Engineer: The target is a DUF4279 domain-containing protein from Bacillales: MSMATYIGLNFAVKLNEYYTEDEVEIGYVFSNEENRNVVKQKHFTTPYIYEVSEKGHPIWQMNEFQKIHSPHNYEKSKKTFLYLCHLLKELIPQGDYCEIYICWLGEEDEERENELKINLNNLQIETIDIYEKRLIRIEN

The starting antibody Fv, numbered sequentially along each chain, is: VH: EVQLVQSGAEVKKPGASVKVSCKASGYTSDDNYAHWVRQAPGQGLEWIGGIVASLGIAIYRRKFQGRVTMTADTSTSTVYMELSSLRSEDTAVYYCARLDNAQIKYWGQGTLVTVSS VL: DVQVTQSPSSLSASVGDRVTITCRSSQSFLRPDDSRFISWYLHKPGKAPQLLIYEASNRASGVPDRFSGSGSGTDFTLTISSLQPEDFATYYCMQRVLGRRTFGQGTKVEIK

The two are predicted to dock like this:
Amino acid sequence: MSMATYIGLNFAVKLNEYYTEDEVEIGYVFSNEENRNVVKQKHFTTPYIYEVSEKGHPIWQMNEFQKIHSPHNYEKSKKTFLYLCHLLKELIPQGDYCEIYICWLGEEDEERENELKINLNNLQIETIDIYEKRLIRIEN
Amino acid sequence: EVQLVQSGAEVKKPGASVKVSCKASGYTSDDNYAHWVRQAPGQGLEWIGGIVASLGIAIYRRKFQGRVTMTADTSTSTVYMELSSLRSEDTAVYYCARLDNAQIKYWGQGTLVTVSS
Amino acid sequence: DVQVTQSPSSLSASVGDRVTITCRSSQSFLRPDDSRFISWYLHKPGKAPQLLIYEASNRASGVPDRFSGSGSGTDFTLTISSLQPEDFATYYCMQRVLGRRTFGQGTKVEIK
């Protein structure tokens, strides 16, 4: 069973198929087209759905529970998240946004728990809590 | 006035490592993105990687992945590039560079690294 | 890896000539029409590279009007409308994609 990190964009991107050499890449990892269509229809306002490949440590452990109980894992996840934010700041045009949603594969149609808004131009890391079934809107 | 000052020339044997430093002065941008570019004799410019000094996040050209490490000391406005497992083809002038308005504009004087048996 | 190919590798021209250098990206664009990621540099021996054109078509500060850039997609050009003696140098295009940069192999411009 795999946990997918879905990303929604307002524009299409050209992908390198099946090559995940970098710490963070945008592409397809675990999901098929059906899985991505469910996320699109259920959770996202963005029309182009991909996944984030997290070769290092997955971002879903960047939360308060991990900070207290596994601080090494928390710090690794935070580094991955900062890497992703750095790349998104270059990818997402100024005034545009993307969306992130993390869930177990096959659970895409379940209700999300809550929402979070992040501004790439004013990251407040200490207030950012990342976990499954949280819809995250990242604005540039 | 922005100045980037690099450490001096180095001579190394194959298999060794080298660490080049680059200290910035007059650089006041919150964008602490620093880049390393090299030019081997008779060759063009080759990007090695870059580091966001304030975040400690580095991105490397794939051919250097596993051999290069970029670090920063923000208290001294210095960035470093370390290249390991040196080969003769790593002989080059190594430049550090920094951004102005998202564009690479400021360059160090270059550091000659010579790898010879 | 993104590959950036320049054409020609070298050229000879007379003062006053119009010179055109082309730059082609091989693939791996995340955004297929994003000219924001193309820049042009001039490099003379013993000096650091100098930024000429950014975002495909914008002249950097202090760059003469005779230098211009154009293009979209995977194909970009640098044009020198009237070549001057001080313009002999090697010219590089550079593409950036998600924090990565790739230089073309360079074009050496020699004055006849």

Analyst: All structures and outcomes here come from computational prediction rather than measurement.

Engineer: What happens with heavy Gly56 to Ile?

Analyst: The glycine, in CDR-H2, only grazes target Lys79. The variant scores level with the starting design, which remains the template. Isoleucine finds no steady partner, so its bulk probably goes unused.

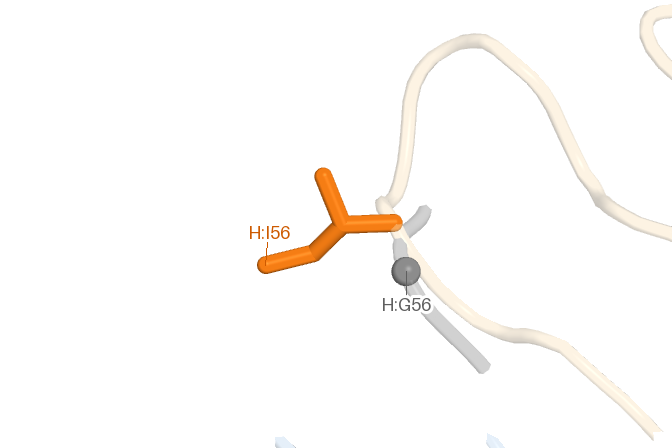
Heavy Gly56 to Ile, old in gray and new in orange, with no target residue (otherwise blue) near enough to draw. These views use one predicted model apiece and draw its polar contacts as dashes; a bond that most other predictions lack is treated as absent in the text.

Engineer: And light Leu30 to Met?

Analyst: This CDR-L1 leucine rests against target Val13 and Leu91 and shares a backbone hydrogen bond with target Lys14. The ranking hardly moves, so leucine stays. Methionine keeps both packing partners, though the bond goes and light Leu98 leaves target Leu87. Either nonpolar side chain seems adequate.

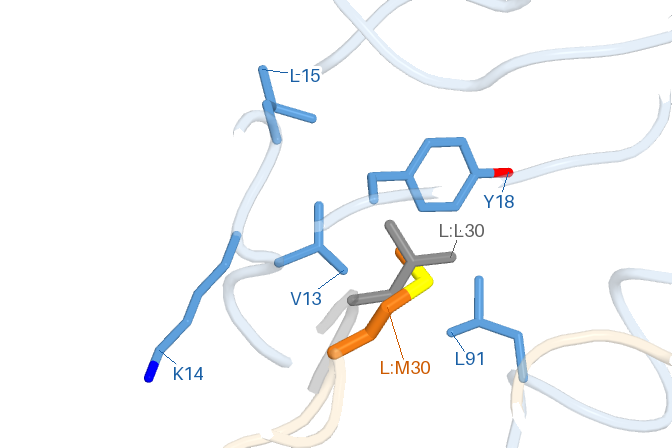
Light Leu30 to Met, with target Val13, Lys14, Tyr18 and Leu91.

Engineer: How about heavy Val52 to Leu?

Analyst: Valine sits in CDR-H2 against target His86. The two designs score about alike, and the template stands. Leucine only brushes that histidine, while heavy Ile59 moves onto it from target Tyr83. Gains and losses across the interface may cancel.

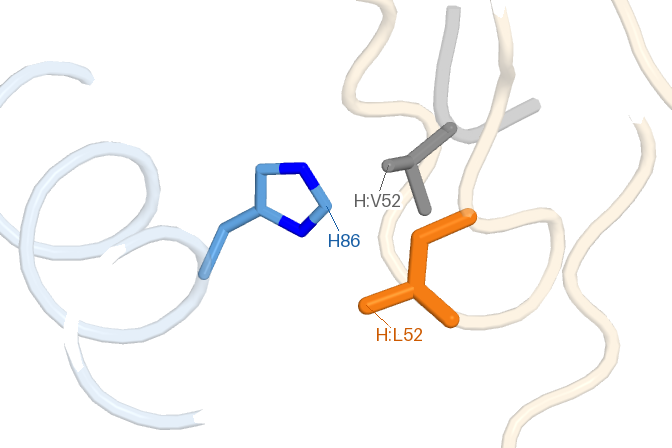
Heavy Val52 to Leu, beside target His86.

Engineer: What does light Arg31 to Val do?

Analyst: The arginine, in CDR-L1, lies against target Phe11 and Pro93. The variant is a far better predicted binder and becomes the template. Valine merely skims target Ala12 and Lys14, but the pose shifts. Light Arg36 now meets target Pro93 and hydrogen-bonds to the backbone of target Leu91, and light Arg101 forms a salt bridge with target Glu90. Some contacts go, including heavy Tyr33's hydrogen bond to target His86. Removing the long, positive side chain probably lets the antibody settle more favorably.

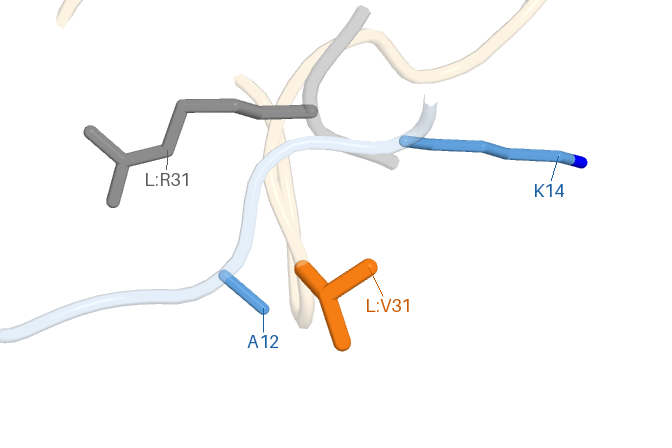
Light Arg31 to Val, with the old binder overlaid on the new pose, near target Ala12 and Lys14.

Engineer: And light Phe37 to Lys?

Analyst: In this template, the CDR-L1 phenylalanine makes glancing contact with target Glu90 and Leu91. Lysine scores below it and is not kept. It grazes the glutamate without forming a salt bridge, and light Arg36 loses its bond to the target backbone. A charge may be poorly accommodated here, even near an acid.

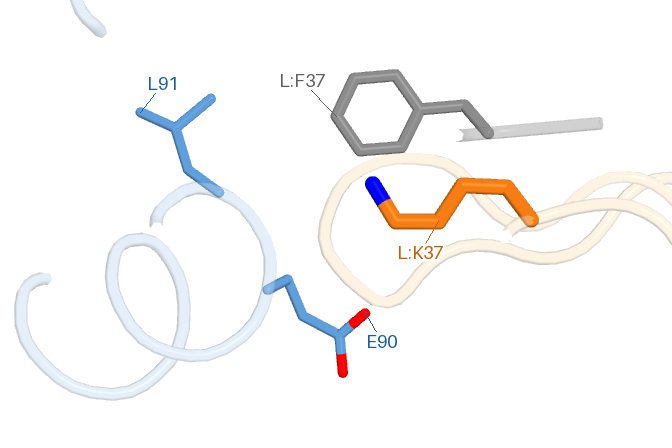
Light Phe37 to Lys, with target Glu90 and Leu91.

Engineer: What about light Phe37 to Tyr?

Analyst: This step replaces the same ring at the edge of target Glu90 and Leu91. The result is a poorer predicted binder, so phenylalanine remains. Tyrosine keeps both faint contacts, and heavy Arg62 gains packing with target Glu21. The contacts don't explain the drop.

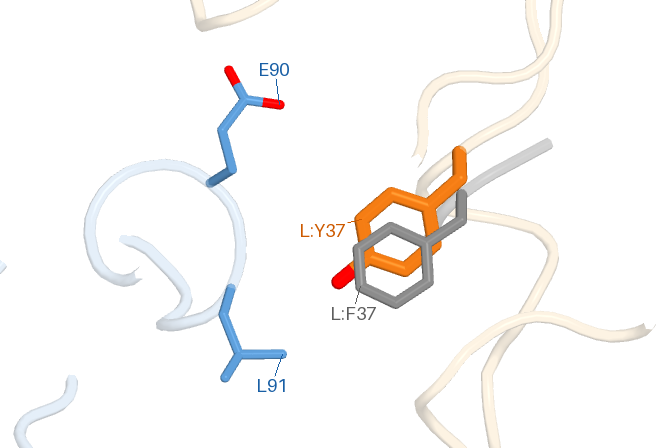
Light Phe37 to Tyr, with target Glu90 and Leu91.

Engineer: How does light Val31 to Asp fare?

Analyst: Valine has only a passing touch with target Ala12 and Lys14. Aspartate scores above it and enters the template. It nestles against both residues and makes a backbone-to-backbone hydrogen bond with the alanine, while heavy Tyr33 regains its bond to target His86. A short, negative side chain plausibly suits the neighboring lysine and lets the two backbones approach.

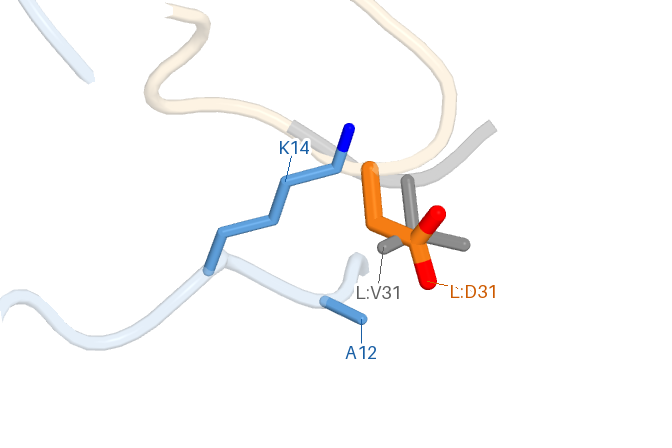
Light Val31 to Asp, with target Ala12 and Lys14.

Engineer: And heavy Ala102 to Val?

Analyst: This CDR-H3 alanine has no consistent target contact. The change is essentially neutral and is left out. Valine reaches target Glu90 and heavy Asn101 bonds to target Gln94, but heavy Tyr33 and Ile59 lose interactions with target His86, perhaps offsetting those gains.

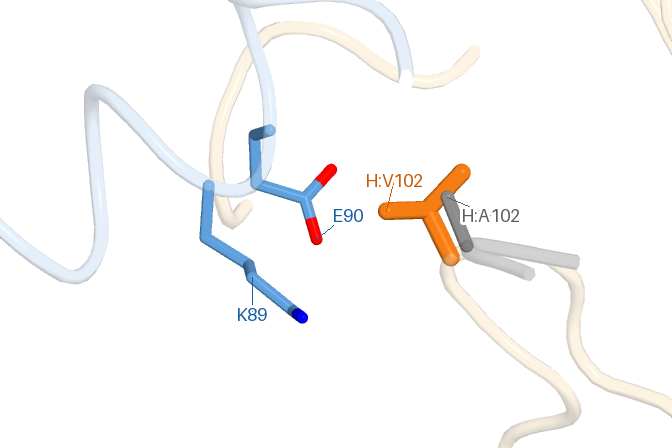
Heavy Ala102 to Val, near target Lys89 and Glu90.

Engineer: What comes of heavy Leu55 to Met?

Analyst: The leucine, in CDR-H2, loosely borders target Leu82, His86 and Leu123. The variant roughly ties with the template, which is retained. Methionine fits more closely against the first two, but that may only repay the cost of ordering a more flexible side chain.

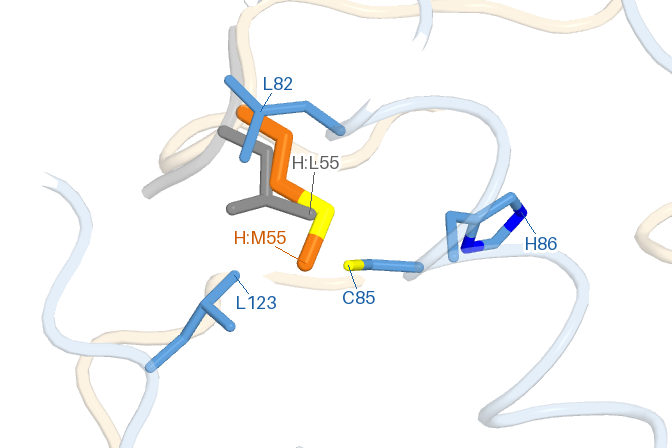
Heavy Leu55 to Met, with target Leu82, Cys85, His86 and Leu123.

Engineer: How about light Arg96 to Gln?

Analyst: From CDR-L3, arginine engages target Glu90 through a salt bridge and a hydrogen bond to its backbone. Glutamine gives a poorer predicted binder, so arginine stays. The new residue scarcely reaches the glutamate, and light Leu98 loses its packing with target Leu91. Light Gly99 gains a backbone bond to the glutamate, apparently too little to replace arginine's charge and reach.

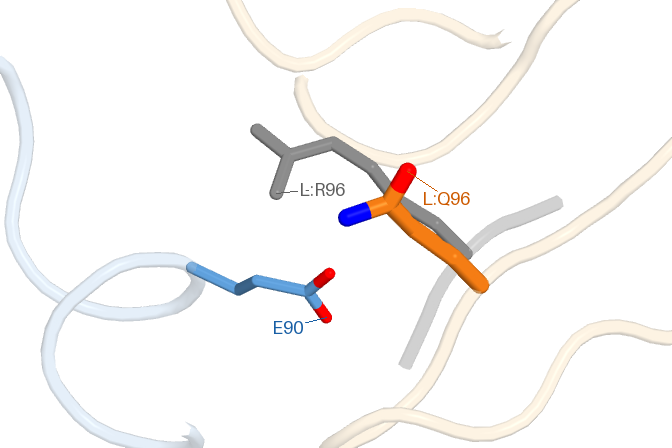
Light Arg96 to Gln, beside target Glu90.

Engineer: And light Leu98 to Phe?

Analyst: This CDR-L3 leucine leans on target Leu91. There is no appreciable difference in ranking, and the template holds. Phenylalanine keeps that contact and adds target Tyr18 and Tyr19, but light Phe29 comes away from target Val13 and Leu91. The larger ring seems to redistribute packing without improving it.

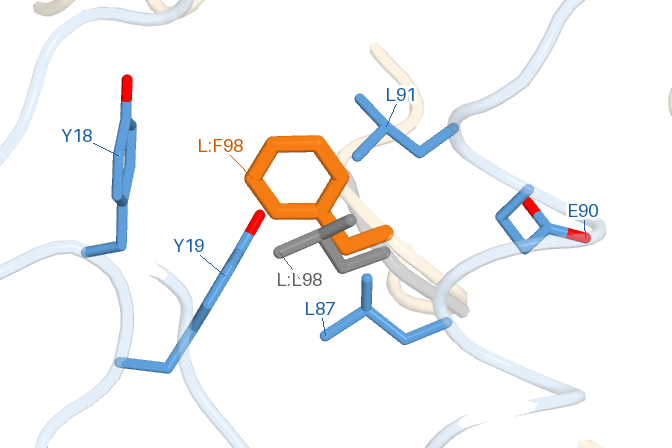
Light Leu98 to Phe, with target Tyr18, Tyr19, Leu87 and Leu91.

Engineer: What happens with heavy Leu99 to Asn?

Analyst: The leucine, in CDR-H3, just brushes target Glu90. This variant is a better predicted binder and becomes the template. Asparagine hydrogen-bonds to the glutamate, and an amide likely suits that carboxylate better than a hydrocarbon does. The gain comes even though heavy Asp31 now sits near the same negative charge and heavy Tyr33 loses its bond to target His86.

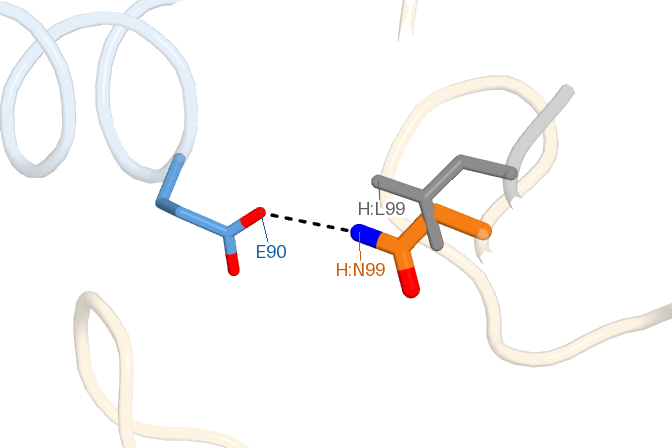
Heavy Leu99 to Asn, beside target Glu90.

Engineer: What does light Asp31 to Arg do?

Analyst: Aspartate lies along target Ala12, Val13 and Lys14, bonded backbone to backbone with the alanine. Arginine scores far below the template and is discarded. It contacts target Phe11, Leu91 and Pro93 instead, and light Pro32 loses its backbone bond to target Lys14. As in the earlier comparison with valine, length and positive charge appear to keep this loop from seating well.

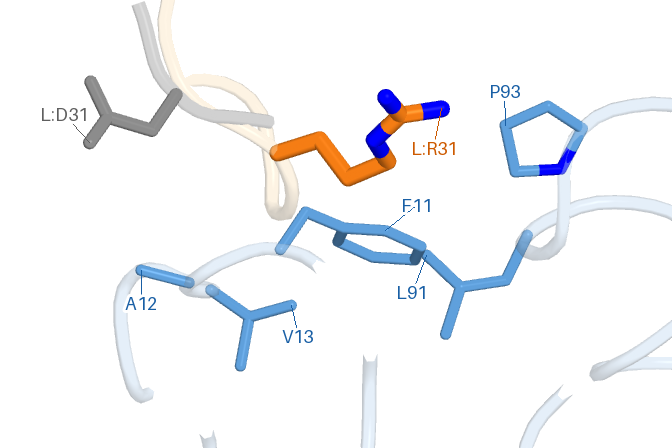
Light Asp31 to Arg, with the old binder overlaid on the new pose, among target Phe11, Ala12, Val13, Leu91 and Pro93.

Engineer: And light Arg36 to Ile?

Analyst: This CDR-L1 arginine hydrogen-bonds to the backbone of target Leu91 and rests on target Pro93. The variant scores below the template, so arginine is kept. Isoleucine preserves the proline contact, but its side chain cannot donate a hydrogen bond. That is the likely cost, although heavy-chain contacts along the target helix also rearrange.

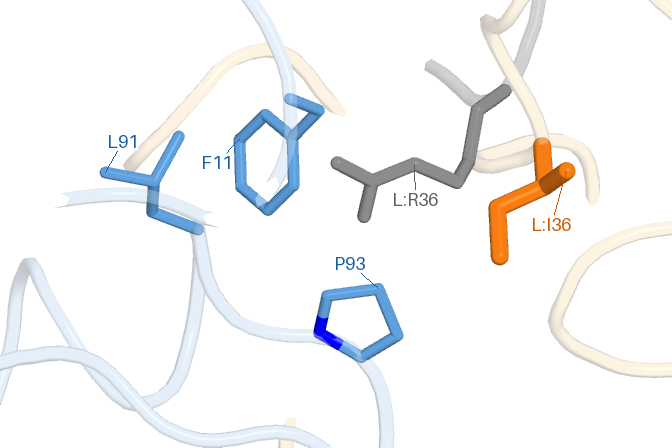
Light Arg36 to Ile, with target Phe11, Leu91 and Pro93.

Engineer: How does light Phe37 to Met fare?

Analyst: Phenylalanine still only skirts target Glu90 and Leu91. Methionine comes out about even, leaving the template unchanged. It makes the same faint contacts. Taken with lysine and tyrosine, this suggests that staying nonpolar matters more here than having a ring.

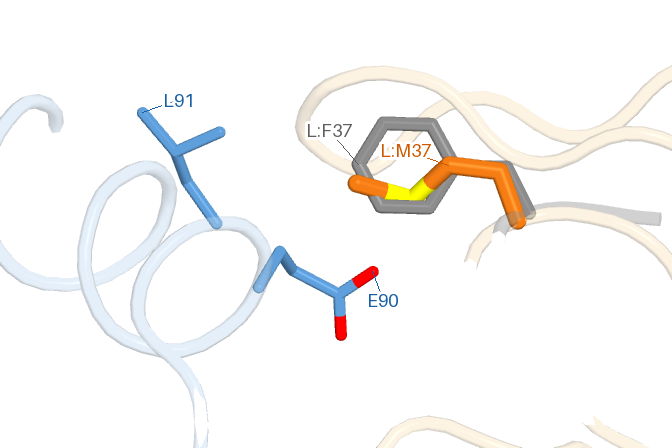
Light Phe37 to Met, with target Glu90 and Leu91.

Engineer: Which design is best overall?

Analyst: The one carrying light Arg31 to Asp, reached by way of valine, and heavy Leu99 to Asn. It is a far better predicted binder than the start, with a confidently modelled interface: VH: EVQLVQSGAEVKKPGASVKVSCKASGYTSDDNYAHWVRQAPGQGLEWIGGIVASLGIAIYRRKFQGRVTMTADTSTSTVYMELSSLRSEDTAVYYCARNDNAQIKYWGQGTLVTVSS VL: DVQVTQSPSSLSASVGDRVTITCRSSQSFLDPDDSRFISWYLHKPGKAPQLLIYEASNRASGVPDRFSGSGSGTDFTLTISSLQPEDFATYYCMQRVLGRRTFGQGTKVEIK

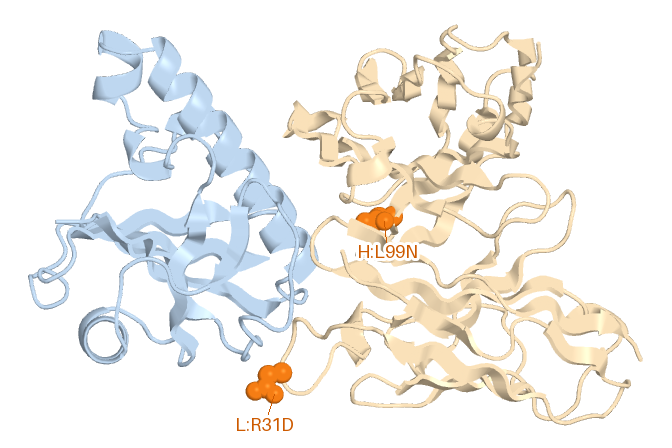
The final complex, with the target pale blue, the binder pale orange and side chains that differ from the start as orange spheres.

Engineer: So what does this target want from a binder?

Analyst: The predictions favor positive charge and hydrogen-bond donors around Glu90 on the target helix. Light Arg96 and heavy Asn99 each outperform the alternative tried, and light Arg101 adds a salt bridge that no step tests directly. They also favor a long donor at light 36, reaching the backbone of target Leu91, and a short residue at light 31, preferably aspartate, against the target loop from Ala12 to Lys14.

Nonpolar side chains at heavy 52 and 55 and light 30 and 98 supply modelled packing, though the hydrophobic swaps tried there bring no gain. Heavy Arg62 and light Arg100, never varied, pair with target Glu21 and Asp22.

Above all, the predictions disfavor arginine at light 31. They also argue against lysine or tyrosine at light 37, and against giving up the arginine bonds at light 36 and 96.